# Fitting a helical minibinder to a TetR family regulator

How do you cover a largely hydrophobic protein surface while accommodating the charged and polar groups around it? That is the problem at this site on a TetR family transcriptional regulator from Anaerolinea, where helices and nearby loops present aromatic and aliphatic side chains alongside amides, acids and bases. Burying nonpolar surface usually pays, while taking a polar group out of water usually costs unless it finds a partner.

All structures and binding outcomes here are computed predictions, not experimental measurements.

The target sequence is: MRQRILREATRQFVERGFDGVSIRDLAEACQVTNAALYYHFPDKEHLFLEILEQGLENFTRILRNAREKYPASTQDCLKEFILGIFTQVPPESRGVMRLATQEMEKLSPGLREKFKEIYAKEFLHPLEEILREGQARGEVRPLPSNLLVWAFLGIFYPFLASESHPNFSADTPEILLSIFWKGIQP

The starting binder, 65 residues long, is: SAREELLEYARILKEIFDKYSDDLDDEELRELLLSSVYFAYKFFFGDDKDALEEAKEIVKEVLNE

The two are predicted to dock like this:
Amino acid sequence: MRQRILREATRQFVERGFDGVSIRDLAEACQVTNAALYYHFPDKEHLFLEILEQGLENFTRILRNAREKYPASTQDCLKEFILGIFTQVPPESRGVMRLATQEMEKLSPGLREKFKEIYAKEFLHPLEEILREGQARGEVRPLPSNLLVWAFLGIFYPFLASESHPNFSADTPEILLSIFWKGIQP
Amino acid sequence: SAREELLEYARILKEIFDKYSDDLDDEELRELLLSSVYFAYKFFFGDDKDALEEAKEIVKEVLNE
Repeated sequence: MRQRILREATRQFVERGFDGVSIRDLAEACQVTNAALYYHFPDKEHLFLEILEQGLENFTRILRNAREKYPASTQDCLKEFILGIFTQVPPESRGVMRLATQEMEKLSPGLREKFKEIYAKEFLHPLEEILREGQARGEVRPLPSNLLVWAFLGIFYPFLASESHPNFSADTPEILLSIFWKGIQP
Repeated sequence: SAREELLEYARILKEIFDKYSDDLDDEELRELLLSSVYFAYKFFFGDDKDALEEAKEIVKEVLNE
């Protein structure tokens, strides 16, 4: 029951945003009572936060595995990460981290800051380390590594919920990596 | 400053997109830049009432240089 609620809520939040989802509509879609939903999730904010945390866990797991597989090649590591997102994360879940960026302000300040700290520590910092290691190996230009992280995400994130983008195709993940890599190599 | 970092970020994105973008018209490039700069602004400064207008000003500066 809990996982079915999370899958349906993820789909609705990605589609409609935070304000567009109601507990009643979600309970109806899951064929459960409002009371059953509140038993698992005390309010919409905590449900939303858990969806964001699961989305982050998907990304951090895939990045960690890519880093372990290609510890000496920044290009291969980033390629493995991008392809891992598109092969291992269900389509309905791929848009969660883009949603996080757009709707994080709907969280209370305390929860928002907590999520931002975890996001930085578990995803942004490791990604920056991969880029800095590439700089140390001569693979990557000596640009500010924090800006390289944001360039990577800025190229990649708009295509995560990709069905609506006019230029999306099955080759889009590899094309996006090629664009980024051409921009940052020496 | 944070605004200067966002300007540098936007210039890097434009350079990257320009290298790829034989298939992007000027409006598509502007929309991609705005989306990416707005994404970065919201993460660093929050989605305040001026966020979109600040991102538009940064994109204007990058494209008109």

Two binder helices meet the target. On helix 1, E8 and I12 touch target L147, Y9 lies against target W150 and A151, and L13, I16, F17 and Y20 continue across a surface that includes target I155 and I179. On helix 2, S36 hydrogen bonds to the backbone of target G154, while F39 and F43 both reach target W150, among other residues. Each variant is made from the running best and compared with it.

## Y20L

The binder is changed by Y20L, and the predicted result is weaker binding. In the starting design, this helix 1 tyrosine rests on target I175 and I179. Leucine is also hydrophobic, but it is shorter and has no flat ring, so it may cover those isoleucines less well. The variant cannot be placed reliably on the target, which leaves that explanation tentative. Y20 stays.

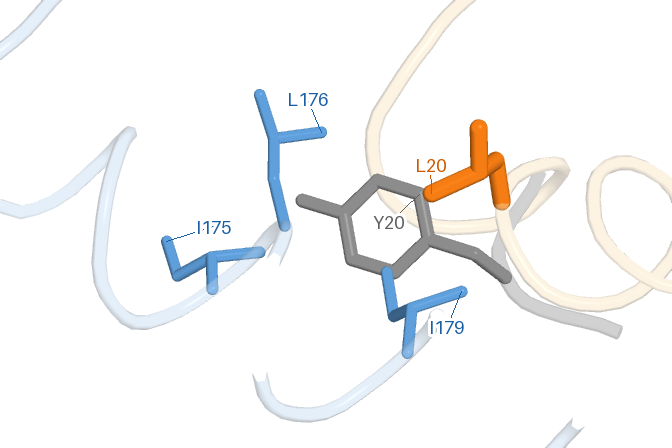
Binder mutation Y20L, with the old side chain in gray, the new one in orange, and target I175, L176 and I179 in blue. Only one of the repeated predictions is pictured each time, with dashes for its possible hydrogen bonds; the description keeps to bonds found in a majority of the models.

## E15D

For E15D, the computed effect on binding is favorable. The helix 1 glutamate only grazes R141, in a target loop, whereas aspartate forms a salt bridge with it. Both carry the same charge, so the likely difference is geometry: the shorter, less flexible side chain seems to hold its carboxylate where the arginine can use it. D15 is carried forward.

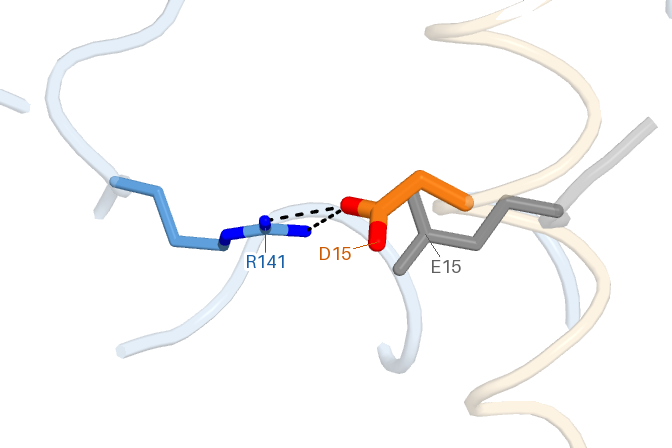
Binder mutation E15D beside target R141.

## L32R

The L32R variant, set against the running best, is predicted to be a far stronger binder. On helix 2, leucine contacts target F159. Arginine instead lies against target F168 and forms a salt bridge with target D171, both loop residues.

Arginine plausibly suits this spot because it can do both jobs. Its long side chain offers a surface to the aromatic ring, and its positive tip pairs with the acid. R32 joins D15 in the running best.

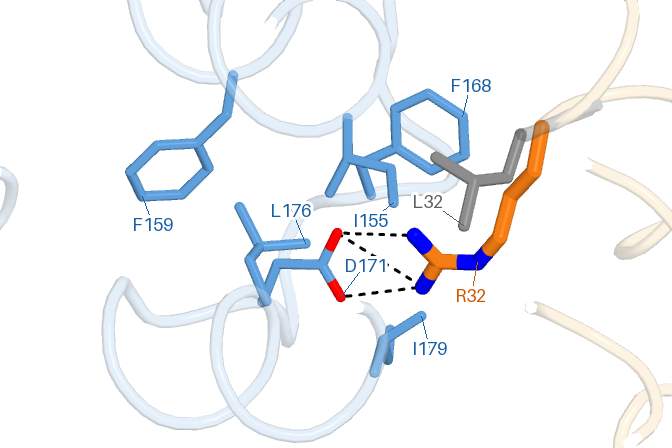
Binder mutation L32R among target residues including F159, F168 and D171.

## F39H and F44Y

According to the prediction, the variant with F39H and F44Y binds far worse than the running best. Both positions are on helix 2. Binder F39 spreads across target T101, Q102, W150, L153, G154 and Y157, while histidine only brushes target R98, T101 and Q102. Binder F44 rests on target W150, while tyrosine makes only glancing contact with it and target N146.

Farther away, binder K19 loses its hydrogen bond to the backbone of target Q185, and binder Y20 and R32 come off target S178 and F168, respectively. Making both rings more polar may unsettle the whole fit, but this variant cannot divide the blame. Neither mutation is kept.

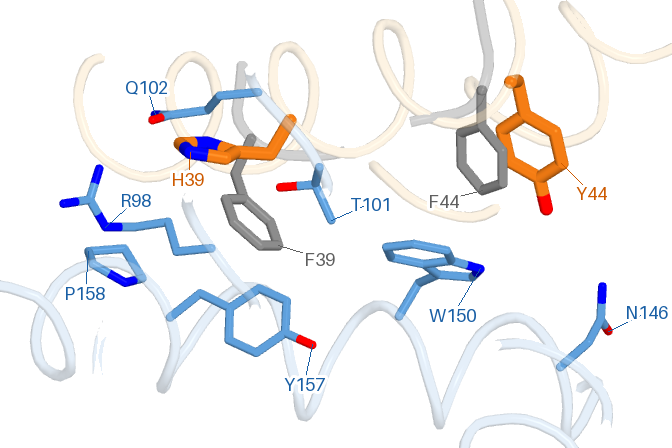
Binder mutations F39H and F44Y with target residues including R98, T101, Q102, N146 and W150.

## E5Q and I12K

Together, E5Q and I12K appear highly detrimental to modelled binding. In the running best, binder E5 hydrogen bonds to target N146, and binder I12 sits against target L147. No dependable arrangement of the complex emerges after these helix 1 mutations.

Glutamine can still form hydrogen bonds, so the more suspicious change is the charged lysine facing a leucine. That is only an inference, since neither mutation is tested alone. Both are dropped.

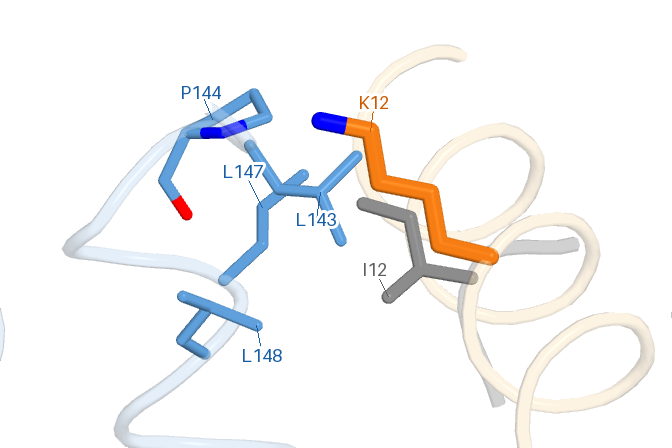
Binder mutation I12K, laid onto the earlier design's pose, with target L143, P144, L147 and L148.

## F39H

The binder now takes F39H alone, and a large loss of predicted binding follows. The broad contact of phenylalanine shrinks to packing and a hydrogen bond with target Q102. Along the same helix, binder R32 loses both target F168 and its salt bridge with target D171, and binder S36 no longer nestles against target G154.

F39H is therefore enough to do serious harm in this background, without F44Y. The new hydrogen bond apparently cannot make up for a poorly seated helix 2. F39 stays.

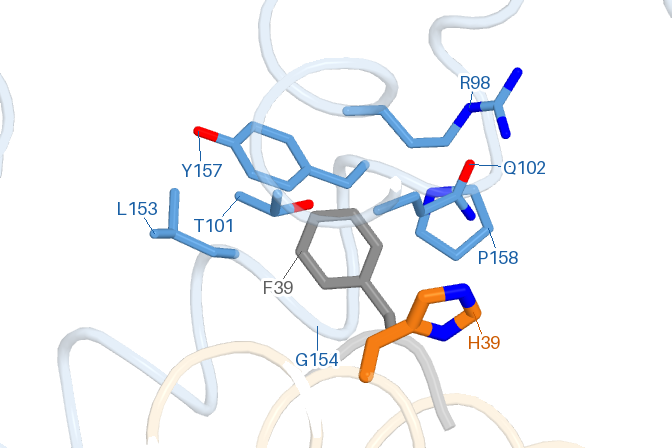
Binder mutation F39H with target residues including T101, Q102, G154 and Y157.

## L6F and A40I

For L6F combined with A40I, the predicted effect is favorable. Neither binder L6, on helix 1, nor A40, on helix 2, touches the target consistently. The new F6 reaches target W150, and I40 contacts target W150 and G154.

Larger hydrophobic side chains probably fill spare room here, since tryptophan offers a broad face and glycine leaves the helix backbone accessible. The neighbors adjust too: binder E5 gains target W150 and binder F39 gains target P158, while binder I16 gives up target F180 and binder F43 gives up target M104 and W150. The credit belongs to the pair, and both are carried forward.

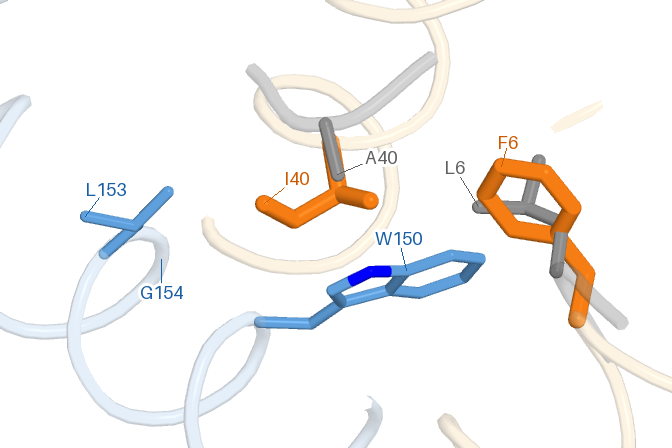
Binder mutations A40I and L6F with target W150, L153 and G154.

## I16T and R32W

Set against the running best, the variant with I16T and R32W is expected to be a much weaker binder. On helix 1, I16 fits against target I179, G183 and I184, while R32 on helix 2 engages target F168 and D171. The variant has no trustworthy placement, so its contacts are unknown.

Threonine brings a smaller side chain and a hydroxyl to a nonpolar patch, and tryptophan cannot form the salt bridge. Either or both could account for the loss. The running best keeps I16 and R32.

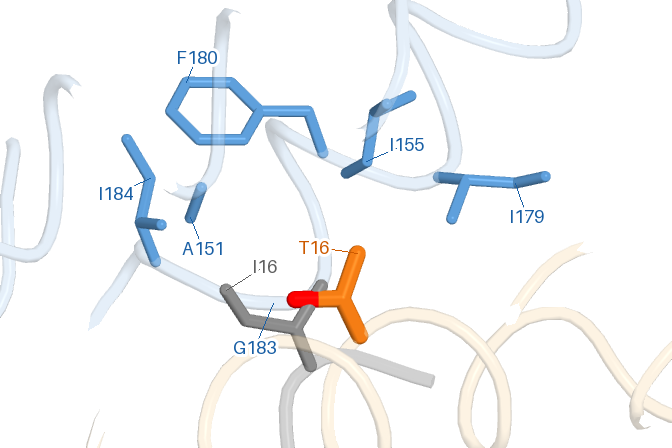
Binder mutation I16T with target residues including I179, F180, G183 and I184.

## F44I

F44I appears beneficial to predicted binding. This helix 2 position touches target W150 both before and after, and binder Y9 picks up a contact with target L147.

A compact, branched side chain may fit more easily now that binder F6 and I40 share the same tryptophan, though the contacts do not settle the reason. An aromatic target residue evidently does not need a ring at every position facing it. I44 enters the running best.

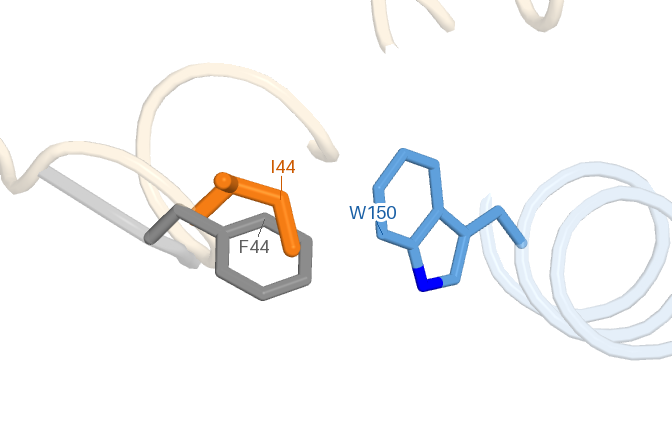
Binder mutation F44I beside target W150.

## E8F and I16Q

With E8F and I16Q, the prediction is far worse binding than the running best. Before these helix 1 mutations, E8 leans on target L147 and I16 on target I179, G183 and I184. Afterward, the binder's position is too uncertain to interpret.

Glutamine would put an amide against a hydrophobic surface, echoing the earlier polar substitution at binder position 16. In both cases another mutation comes along, so the evidence against polarity there is only suggestive. Neither mutation is retained.

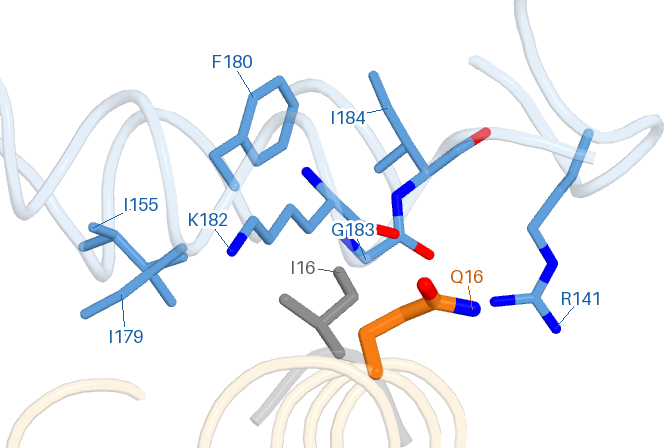
Binder mutation I16Q, laid onto the earlier design's pose, with target residues including I179, G183 and I184.

## E5L

Changing the binder by E5L impairs predicted binding. Near the start of helix 1, glutamate hydrogen bonds to target N146 and touches target L147. Leucine keeps the L147 contact and adds target W150, while binder I12 gains target P144.

Leucine cannot make the side-chain hydrogen bond, however, and the added packing apparently does not repay that loss. More hydrophobic contact is no guarantee of improvement when it costs a polar partnership. E5 stays.

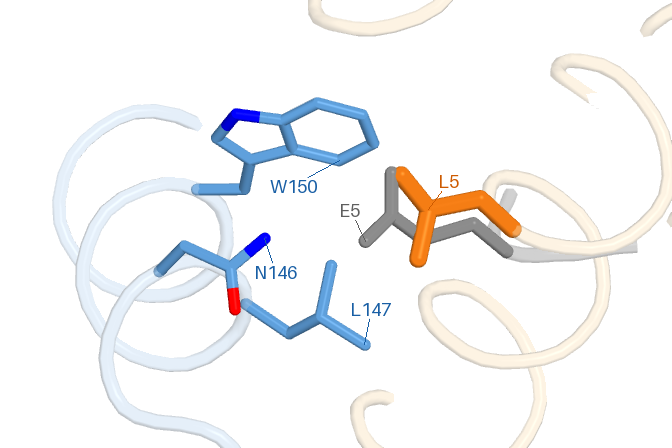
Binder mutation E5L with target N146, L147 and W150.

## F39H in the F6, I40, I44 background

For F39H in the current running best, the computed effect is roughly neutral. Binder F39 now contacts target R98, T101, Q102, Y157 and P158. Histidine keeps those neighbors and forms hydrogen bonds with T101 and Q102. The backbone of binder D47 gains a hydrogen bond to target E105, while binder Y9 loses target L147.

Why does this differ from the earlier F39H? By now, binder I40 covers target W150, L153 and G154, which F39 used to touch. Position 39 may thus be left with a more polar neighborhood that histidine can satisfy, although L6F and F44I also separate the two backgrounds. With no clear gain, F39 remains.

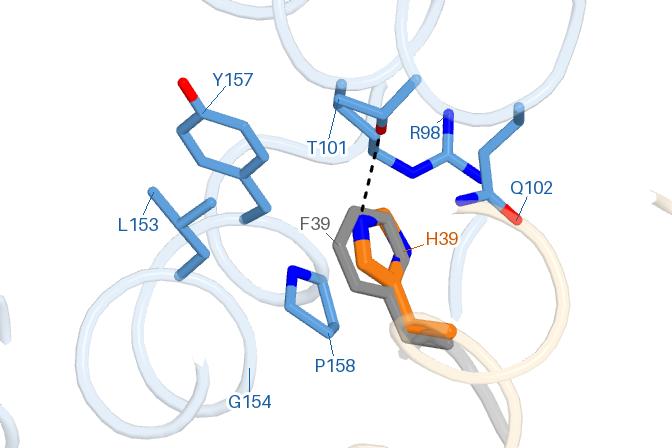
Binder mutation F39H with target residues including R98, T101, Q102, Y157 and P158.

## F6I and Y9V

The variant carrying F6I and Y9V is modelled as a weaker binder than the running best. On helix 1, F6 reaches target W150, but I6 finds no lasting contact. V9 touches the same target residues as Y9, namely L147, W150 and A151, with a much smaller side chain.

Binder E5 also loses target N146 and L147, and binder E31 loses target F168, while binder I16, F39 and F43 gain contacts. The rings probably supply reach and bulk that the branched residues lack, though their separate contributions are unresolved. F6 and Y9 stay.

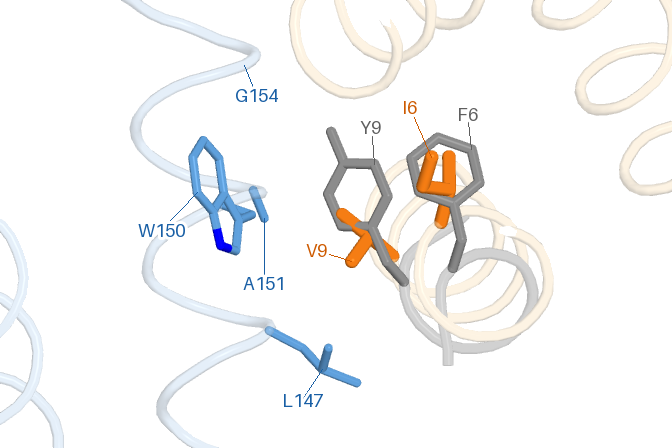
Binder mutations Y9V and F6I with target L147, W150, A151 and G154.

## I40Y

According to the prediction, I40Y binds worse than the running best. From helix 2, isoleucine fits against target W150, L153 and G154. Tyrosine keeps W150 but trades the others for target L147.

Binder F6 loses target W150, binder L13 loses target I155, and binder K19 loses its hydrogen bond to target Q185. The gains, including a hydrogen bond from binder Y9 to the backbone of target W150, do not appear to compensate. Tyrosine may be too long for a space that accommodates isoleucine, and I40 is retained.

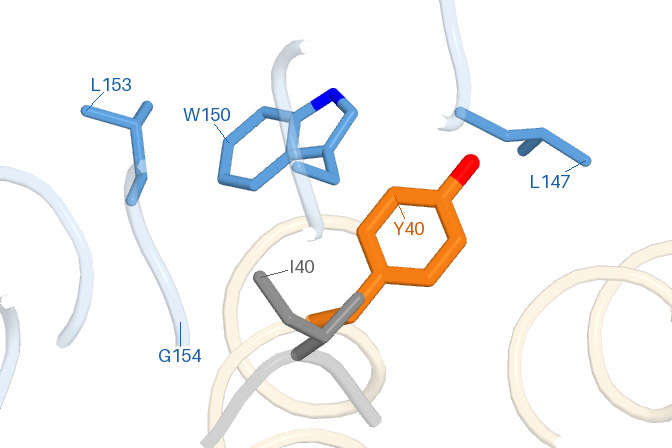
Binder mutation I40Y with target L147, W150, L153 and G154.

## F39I

F39I appears largely inconsequential for predicted binding. Isoleucine preserves this helix 2 position's contacts with target R98, Q102, Y157 and P158, but not T101. Binder F43 gains target M104, and binder Y9 loses target L147. In this background, an aromatic ring at position 39 seems dispensable. The running best is unchanged.

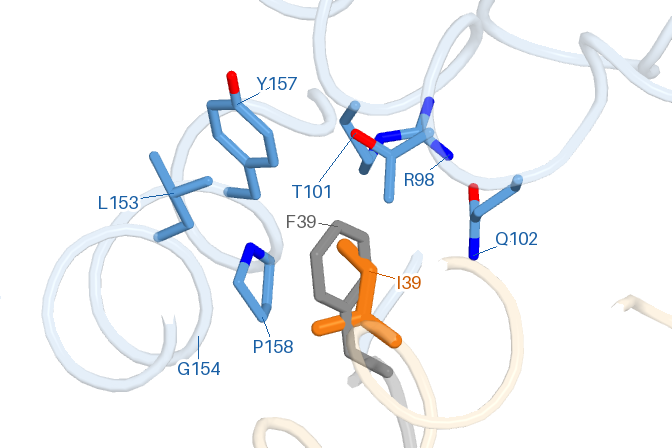
Binder mutation F39I with target residues including R98, T101, Q102, Y157 and P158.

## The design with L6F, E15D, L32R, A40I and F44I

The overall best design carries these five mutations. It is predicted to bind far better than the starting design, and its interface is modelled with confidence.

Its sequence is: SAREEFLEYARILKDIFDKYSDDLDDEELRERLLSSVYFIYKFIFGDDKDALEEAKEIVKEVLNE

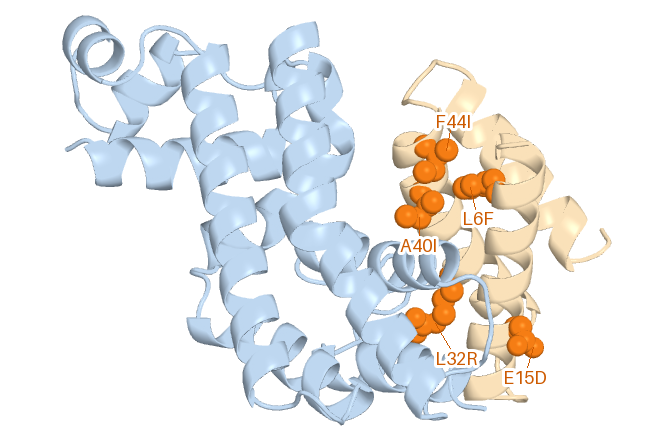
The whole final complex, with the target in pale blue, the binder in pale orange, and side chains that differ from the start as orange spheres.

## What this target wants from a binder

The predictions favor a closely fitted hydrophobic center. Around target W150, that means aromatic residues at binder positions 6 and 9 and isoleucines at 40 and 44. Along helix 1, binder I12, L13, I16, F17 and Y20 cover the surface running from target L147 through I155 to I179. Binder position 39 accepts phenylalanine, isoleucine or histidine once F6, I40 and I44 are present, but histidine is costly without that set.

Around this center, the predictions favor polar side chains with specific partners: binder E5 with target N146, binder D15 with target R141, and especially binder R32 with target D171 and F168. Binder S36 also hydrogen bonds to the backbone of target G154, though no variant tests it.

They disfavor leucine at binder positions 5 and 20, tyrosine at 40, and shrinking 6 and 9 together. Polar or charged residues at 12 and 16 also look best avoided, with the caution that this evidence comes entirely from paired mutations.